User: Here is the target, a cation transport regulator from Alphaproteobacteria: MPYNSIGELPPSVGDHLPIHAQEIYRAAFNNAWEEYADRGRVREQIAHRVAWAAVKRLYVKQRDEWIPRA

And here is the starting design, an 85-residue minibinder: SEIEALVVAIEQMSDEKLRKFVAELKEKAKTYSESFRKNVEAFASKSVEELKNPEILKKLLKRMAKSGDLGDFMYLVYEFIDKNQ

In silico complex, binder last:
């Protein structure tokens, strides 16, 4: 199911991203979830992969932190 | 769930790509926390066949979740898939 708020994100995602990055993750995940509704078992994996890609366009992981790209 | 998505992601890797992922993961883990390194050691100790067994893989992933390491692992899995498409 899609995430209706950033508070519904799994701790493995939400605990590691700044709030704005969590909003980006959630929006991209929900969009991909709907786009790939006919993909069966791989639907959620694709949605998570797309969401991480969206975050990486605007944020970079340095050490244990995600910081905005310059 | 994010664990079930990771099970599918690893299942979708070819055996050769999974071996490459394991090798790269072992190297990257050297700069991570001790708990992450120990989780990676447990993961890398399994054969490709074992890692594609959902029961074995889920136990490893649940251990990572309990130690707070699943987020880092998720990131590395999906980064590898994107780079090796």
């Amino acid at each position: 199911m899609p995430y209706n708020s950033i508070g519904e994100l799994p701790p493995s995602v939400g605990d590691h991203l700044p709030i704005h990055a969590q909003e980006i993750y959630r929006a991209a995940f929900n969009n991909a979830w709907e786009e790939y509704a006919d993909r069966g078992r791989v639907r959620e994996q694709i949605a998570h992969r797309v969401a991480w890609a969206a975050v990486k366009r605007l944020y970079v992981k340095q050490r244990d932190e995600w910081i905005p790209r310059a | 769930s994010e664990i079930e998505a990771l099970v599918v992601a690893i299942e979708q890797m070819s055996d050769e790509k999974l071996r490459k992922f394991v090798a790269e993961l072992k190297e990257k883990a050297k700069t991570y926390s001790e708990s992450f390194r120990k989780n990676v050691e447990a993961f890398a100790s399994k054969s490709v066949e074992e890692l594609k067994n959902p029961e074995i893989l889920k136990k490893l992933l649940k251990r990572m979740a309990k130690s707070g390491d699943l987020g880092d692992f998720m990131y590395l899995v999906y980064e590898f898939i994107d780079k090796n498409q």

Where do they meet?

Reply: The site is mostly helical. The binder's first helix lies against target Pro10, Arg41, Val42, Glu44 and Gln45. Its sixth helix runs across target His48, Arg49, Trp52 and Lys56, also reaching Ser12, Lys61 and Trp66. All structures here are computer models, and every effect on binding is predicted from them rather than measured.

User: What does the binder substitution Y75Q do?

Reply: Tyr75, in the sixth helix, rests against target Lys56, Lys61 and Trp66. With glutamine, the candidate is far more likely to bind, by the model, and becomes the baseline. Gln75 keeps the contact with target Trp66, adds Trp52 and hydrogen-bonds to Lys56. Binder Asp72, Met74 and Tyr78 also gain packing, so the smaller polar side chain may let the helix settle better.

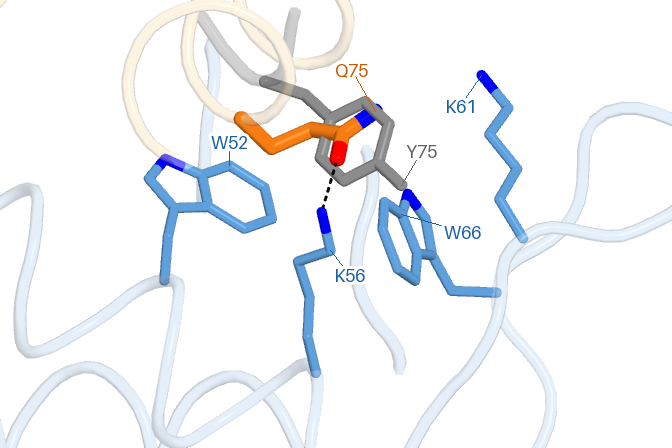
Y75Q, with the old side chain gray, the new one orange, and target Trp52, Lys56, Lys61 and Trp66 blue. Only one of the repeated predictions is pictured each time, with dashes for its possible hydrogen bonds; some don't hold up in repeat predictions, and the text doesn't count them.

User: What about Y78F, in the same helix?

Reply: Tyr78 lies against target Gln45, His48, Arg49 and Trp52. Phenylalanine gives a much poorer predicted binder. Its ring touches the same residues, so the contacts don't explain the loss, though the missing hydroxyl may suit these largely polar surroundings.

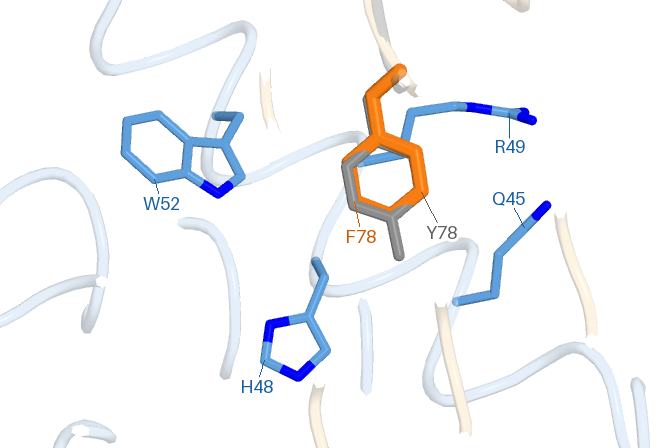
Y78F among target Gln45, His48, Arg49 and Trp52.

User: And E79D, next door?

Reply: Glu79 forms a salt bridge with target Lys56. Shortening it is predicted to be very harmful. Asp79 keeps the bridge, but binder Asp72 and Met74 lose packing, perhaps because the shorter reach strains the fit of the helix.

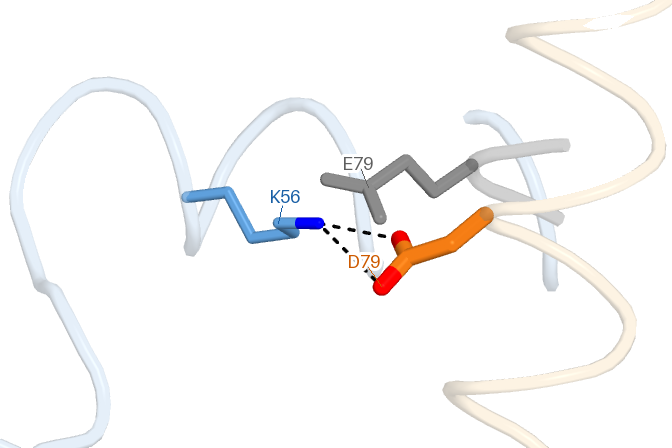
E79D beside target Lys56.

User: How does Q75W fare?

Reply: Gln75 touches target Trp52 and Trp66 and hydrogen-bonds to Lys56. By the model, this candidate is far less likely to bind. Trp75 contacts those residues without the hydrogen bond, suggesting that bulk cannot replace the polar interaction.

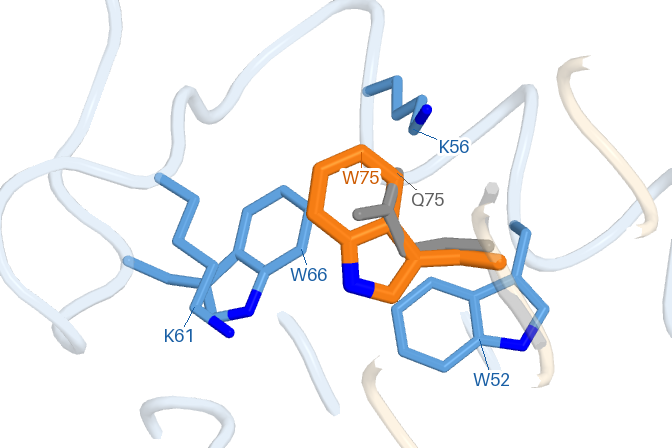
Q75W with target Trp52, Lys56, Lys61 and Trp66.

User: What happens with L70Y?

Reply: Leu70, early in the sixth helix, sits against target Ser12. The substitution is predicted to be strongly harmful. The model cannot place the binder reliably, so any crowding by the larger ring is conjecture.

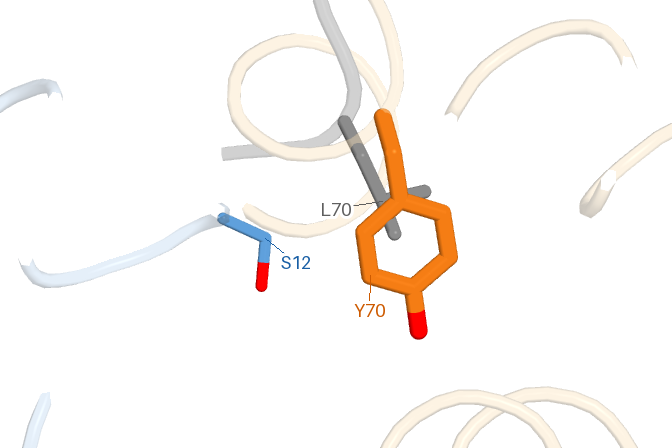
L70Y near target Ser12.

User: What about Y32R?

Reply: Tyr32, in a binder loop, only grazes target Lys61. Arginine makes a poorer predicted binder. It brings a positive charge near that lysine, which also loses its packing with binder Asp72. Repulsion is a plausible cause.

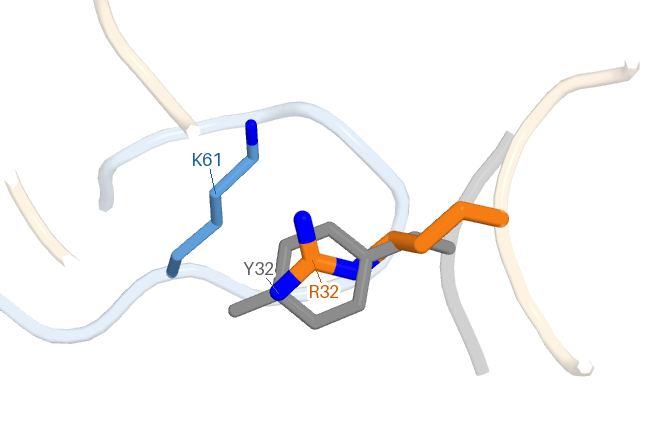
Y32R beside target Lys61.

User: And L70Q?

Reply: This replaces the leucine resting on target Ser12, and the model finds binding much less likely. Gln70 hardly reaches the serine, and binder Asp72 and Met74 lose packing. Leucine's nonpolar shape may help seat this end of the helix.

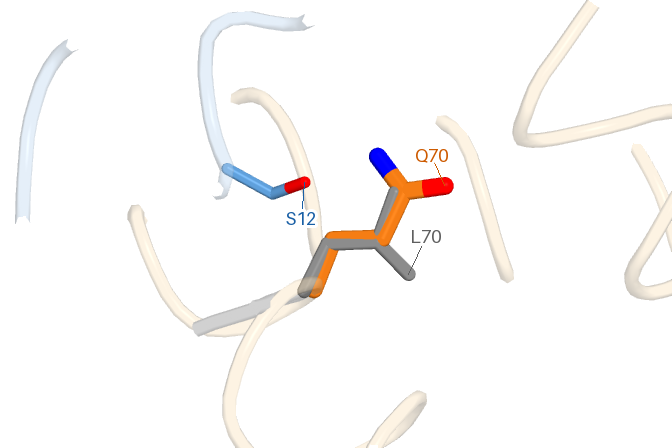
L70Q near target Ser12.

User: What does T31G do?

Reply: Thr31, in the binder's second helix, has no consistent contact with the target. Glycine is predicted to be helpful, making T31G/Y75Q the baseline. Gly31 has no consistent contact either, so the interface offers no explanation. Its flexibility might ease the turn into the following loop.

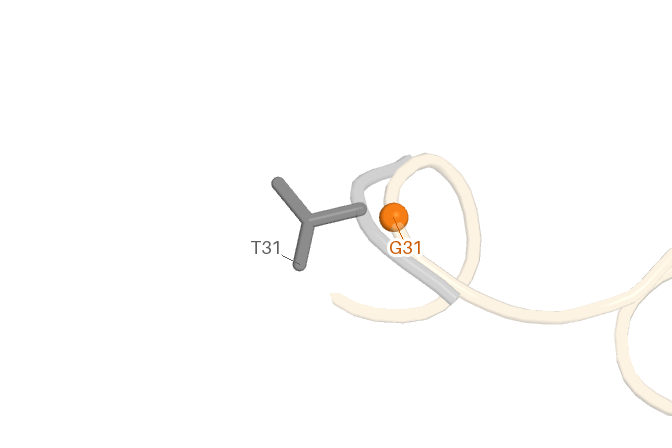
T31G, with no target residue close enough to draw.

User: How does Y78Q compare with that baseline?

Reply: It removes the ring lying against target Gln45, His48, Arg49 and Trp52. The result is a far poorer predicted binder, with no dependable placement. Polarity alone apparently cannot stand in for tyrosine.

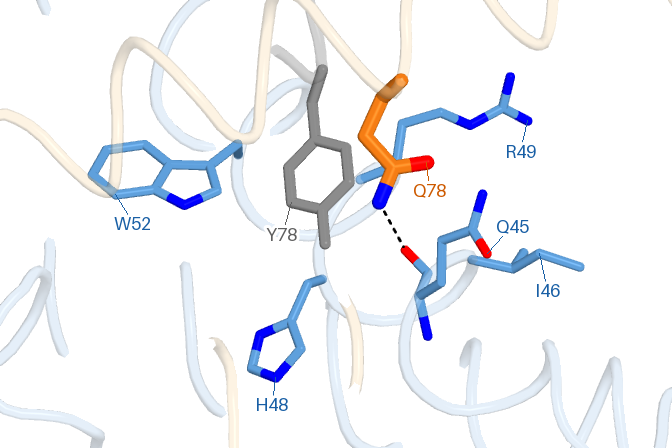
Y78Q with target Gln45, Ile46, His48, Arg49 and Trp52.

User: What about D72V?

Reply: Asp72, in the sixth helix, packs against target Lys61 and forms a salt bridge with it, while lying near the target's negative Asp64. Valine is predicted to do great harm. No trustworthy arrangement emerges, plausibly because an uncharged side chain cannot keep the bridge.

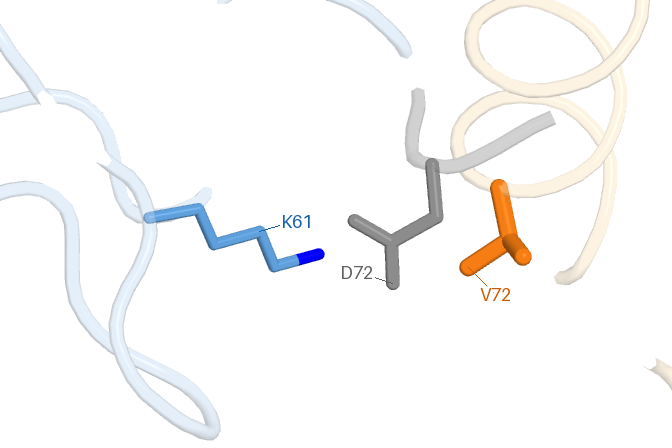
D72V beside target Lys61.

User: And Q75M?

Reply: Gln75 hydrogen-bonds to target Lys56 beside Trp52 and Trp66. With methionine, the candidate is less likely to bind, by the model. Met75 touches the same residues but lacks that bond, and binder Gly68 loses its backbone hydrogen bond to target His16. Similar size seems insufficient without the amide.

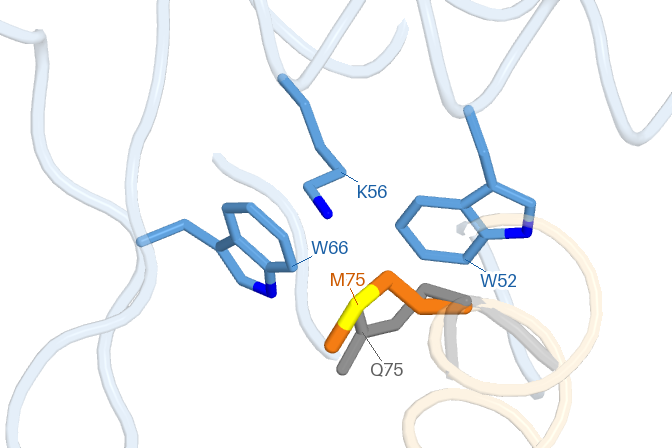
Q75M with target Trp52, Lys56 and Trp66.

User: What does E79D do now that the baseline carries Gly31?

Reply: Glu79 still pairs with target Lys56, and aspartate again yields a much poorer predicted binder. The bridge survives, but binder Gly68 loses its hydrogen bond, and Met74 and Asp82 lose packing. Glutamate's length probably lets these contacts coexist.

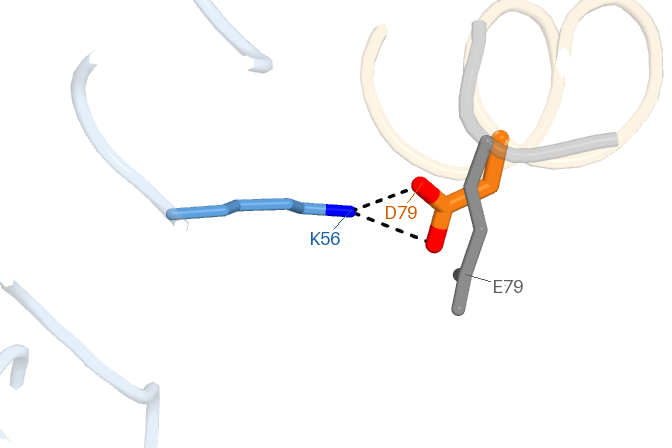
E79D next to target Lys56.

User: How about L70R?

Reply: Leu70's contact is with target Ser12. By the model, arginine leaves the candidate far less likely to bind. Arg70 only brushes the serine, while binder Ala5, Ala9 and Met74 lose packing. A long, charged side chain here may unsettle both contacting helices.

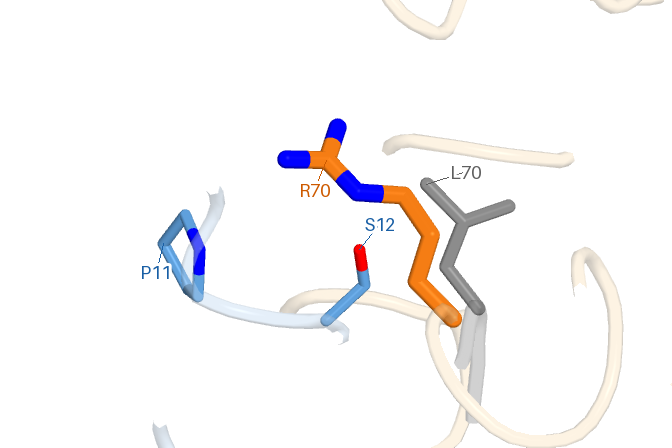
L70R near target Pro11 and Ser12.

User: And Y78D?

Reply: Tyr78 spans the target helix from Gln45 to Trp52. Aspartate is predicted to be severely harmful, and the binder's position becomes uncertain. Even with target Arg49 nearby, a negative charge seems unable to make up for the ring's broad surface.

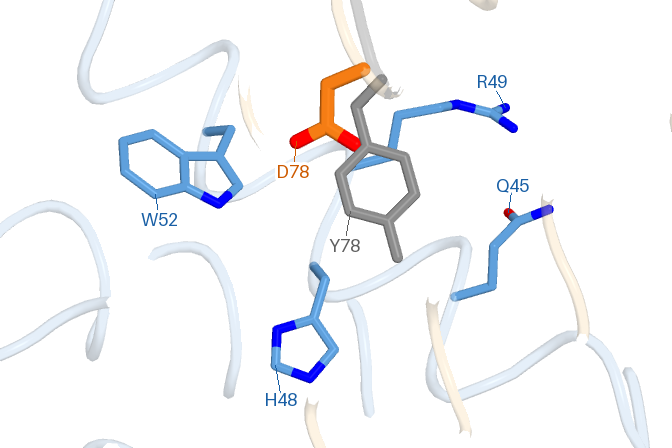
Y78D laid onto the earlier design's pose, with target Gln45, His48, Arg49 and Trp52.

User: What happens with D72E?

Reply: Asp72 provides both packing and a salt bridge at target Lys61. Lengthening it makes a far poorer predicted binder. Glu72 keeps the bridge but not the packing, and binder Gly68, Met74 and Tyr78 lose contacts. Length appears to matter as well as charge.

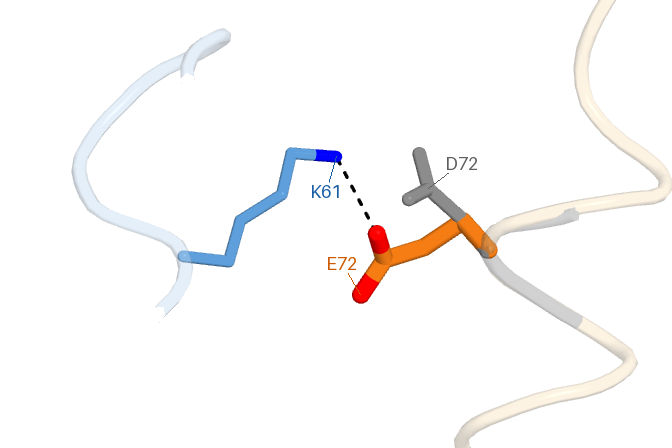
D72E beside target Lys61.

User: What about V8S, in the first helix?

Reply: Val8 nestles against target Arg41 and Val42. Binding is much less likely with serine, by the model. Ser8 makes no lasting contact, the binder shifts, and its Glu11 loses a salt bridge to target Arg41. Valine's nonpolar packing probably holds this helix in place.

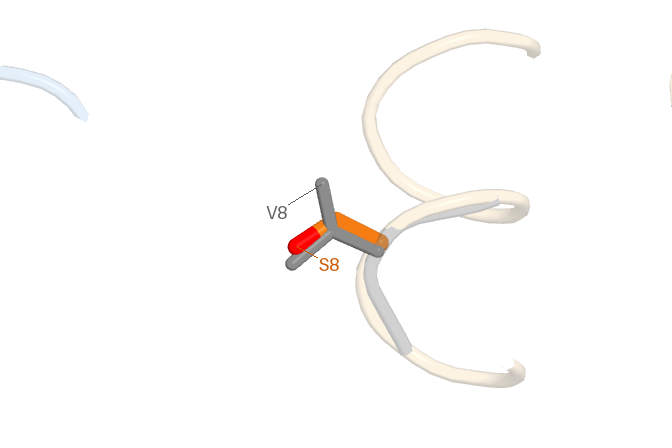
V8S with the old binder laid onto the new pose and no target residue close enough to draw.

User: How does Q75R fare?

Reply: Gln75 lies against target Trp52 and Trp66, hydrogen-bonded to Lys56. Arginine is predicted to be very harmful. It touches those residues but loses the bond and puts a positive charge near target Lys61, likely a poor match for a patch flanked by lysines.

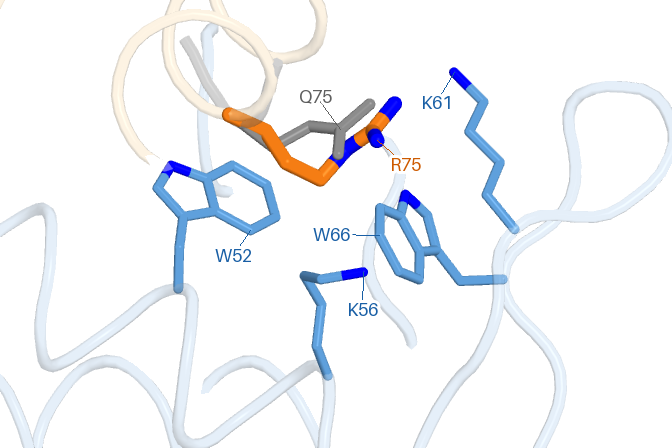
Q75R with target Trp52, Lys56, Lys61 and Trp66.

User: And A5E?

Reply: Ala5, in the first helix, fits against target Glu44 and Gln45. This candidate is a much poorer predicted binder. Glu5 still touches target Gln45 but sits near the like-charged Glu44. The binder shifts and its Val8 and Ala9 lose packing, perhaps through both repulsion and added bulk.

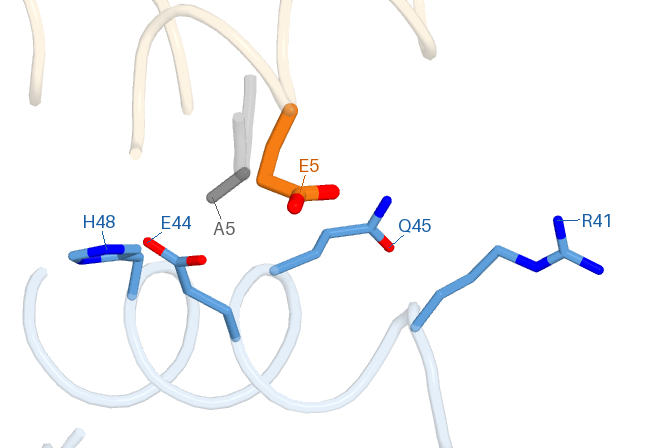
A5E with target Arg41, Glu44, Gln45 and His48.

User: What does E2D do?

Reply: Glu2, at the start of the first helix, touches target Pro10. With aspartate, the candidate is more likely to bind, by the model, and becomes the baseline. Asp2 keeps that contact and adds a hydrogen bond to target Ser12, probably because the shorter side chain positions its carboxylate better.

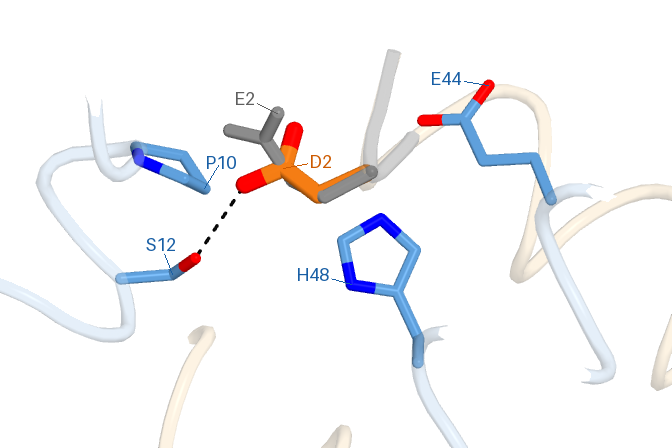
E2D with target Pro10, Ser12, Glu44 and His48.

User: Which design is best overall?

Reply: The best predicted binder carries E2D/T31G/Y75Q: SDIEALVVAIEQMSDEKLRKFVAELKEKAKGYSESFRKNVEAFASKSVEELKNPEILKKLLKRMAKSGDLGDFMQLVYEFIDKNQ

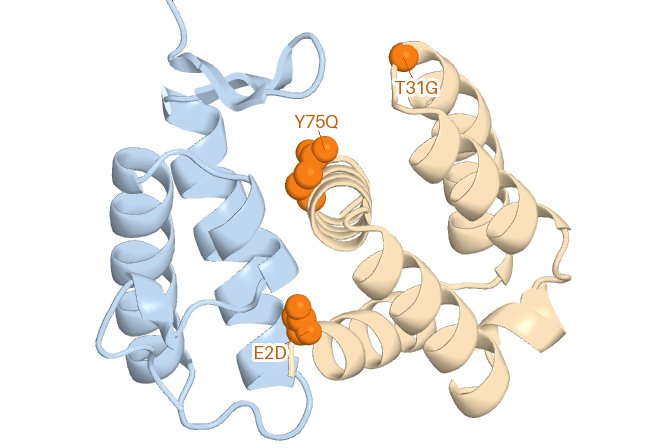
The final complex, with the target pale blue, the binder pale orange and the side chains that differ from the start as orange spheres.

User: What does this target want from a binder?

Reply: In the binder's sixth helix, the predictions favor leucine at 70, glutamine at 75 to hydrogen-bond with target Lys56 beside the tryptophans, and tyrosine at 78, with both ring and hydroxyl. They also favor acids of particular lengths: a short Asp72 for target Lys61 and a longer Glu79 for target Lys56.

In the first helix, they favor Asp2 for its hydrogen bond to target Ser12, a small Ala5 and a nonpolar Val8. Away from the contacts, glycine is preferred to threonine at binder position 31. Binder Glu11 and Asp82 form salt bridges to target Arg41 and Arg49, respectively, though no substitution tests them.

The predictions argue against positive charge near target Lys61, negative charge at binder position 5 facing target Glu44, and trading Gln75's hydrogen bond for bulk. Even substitutions that keep a charge or a ring can greatly weaken predicted binding.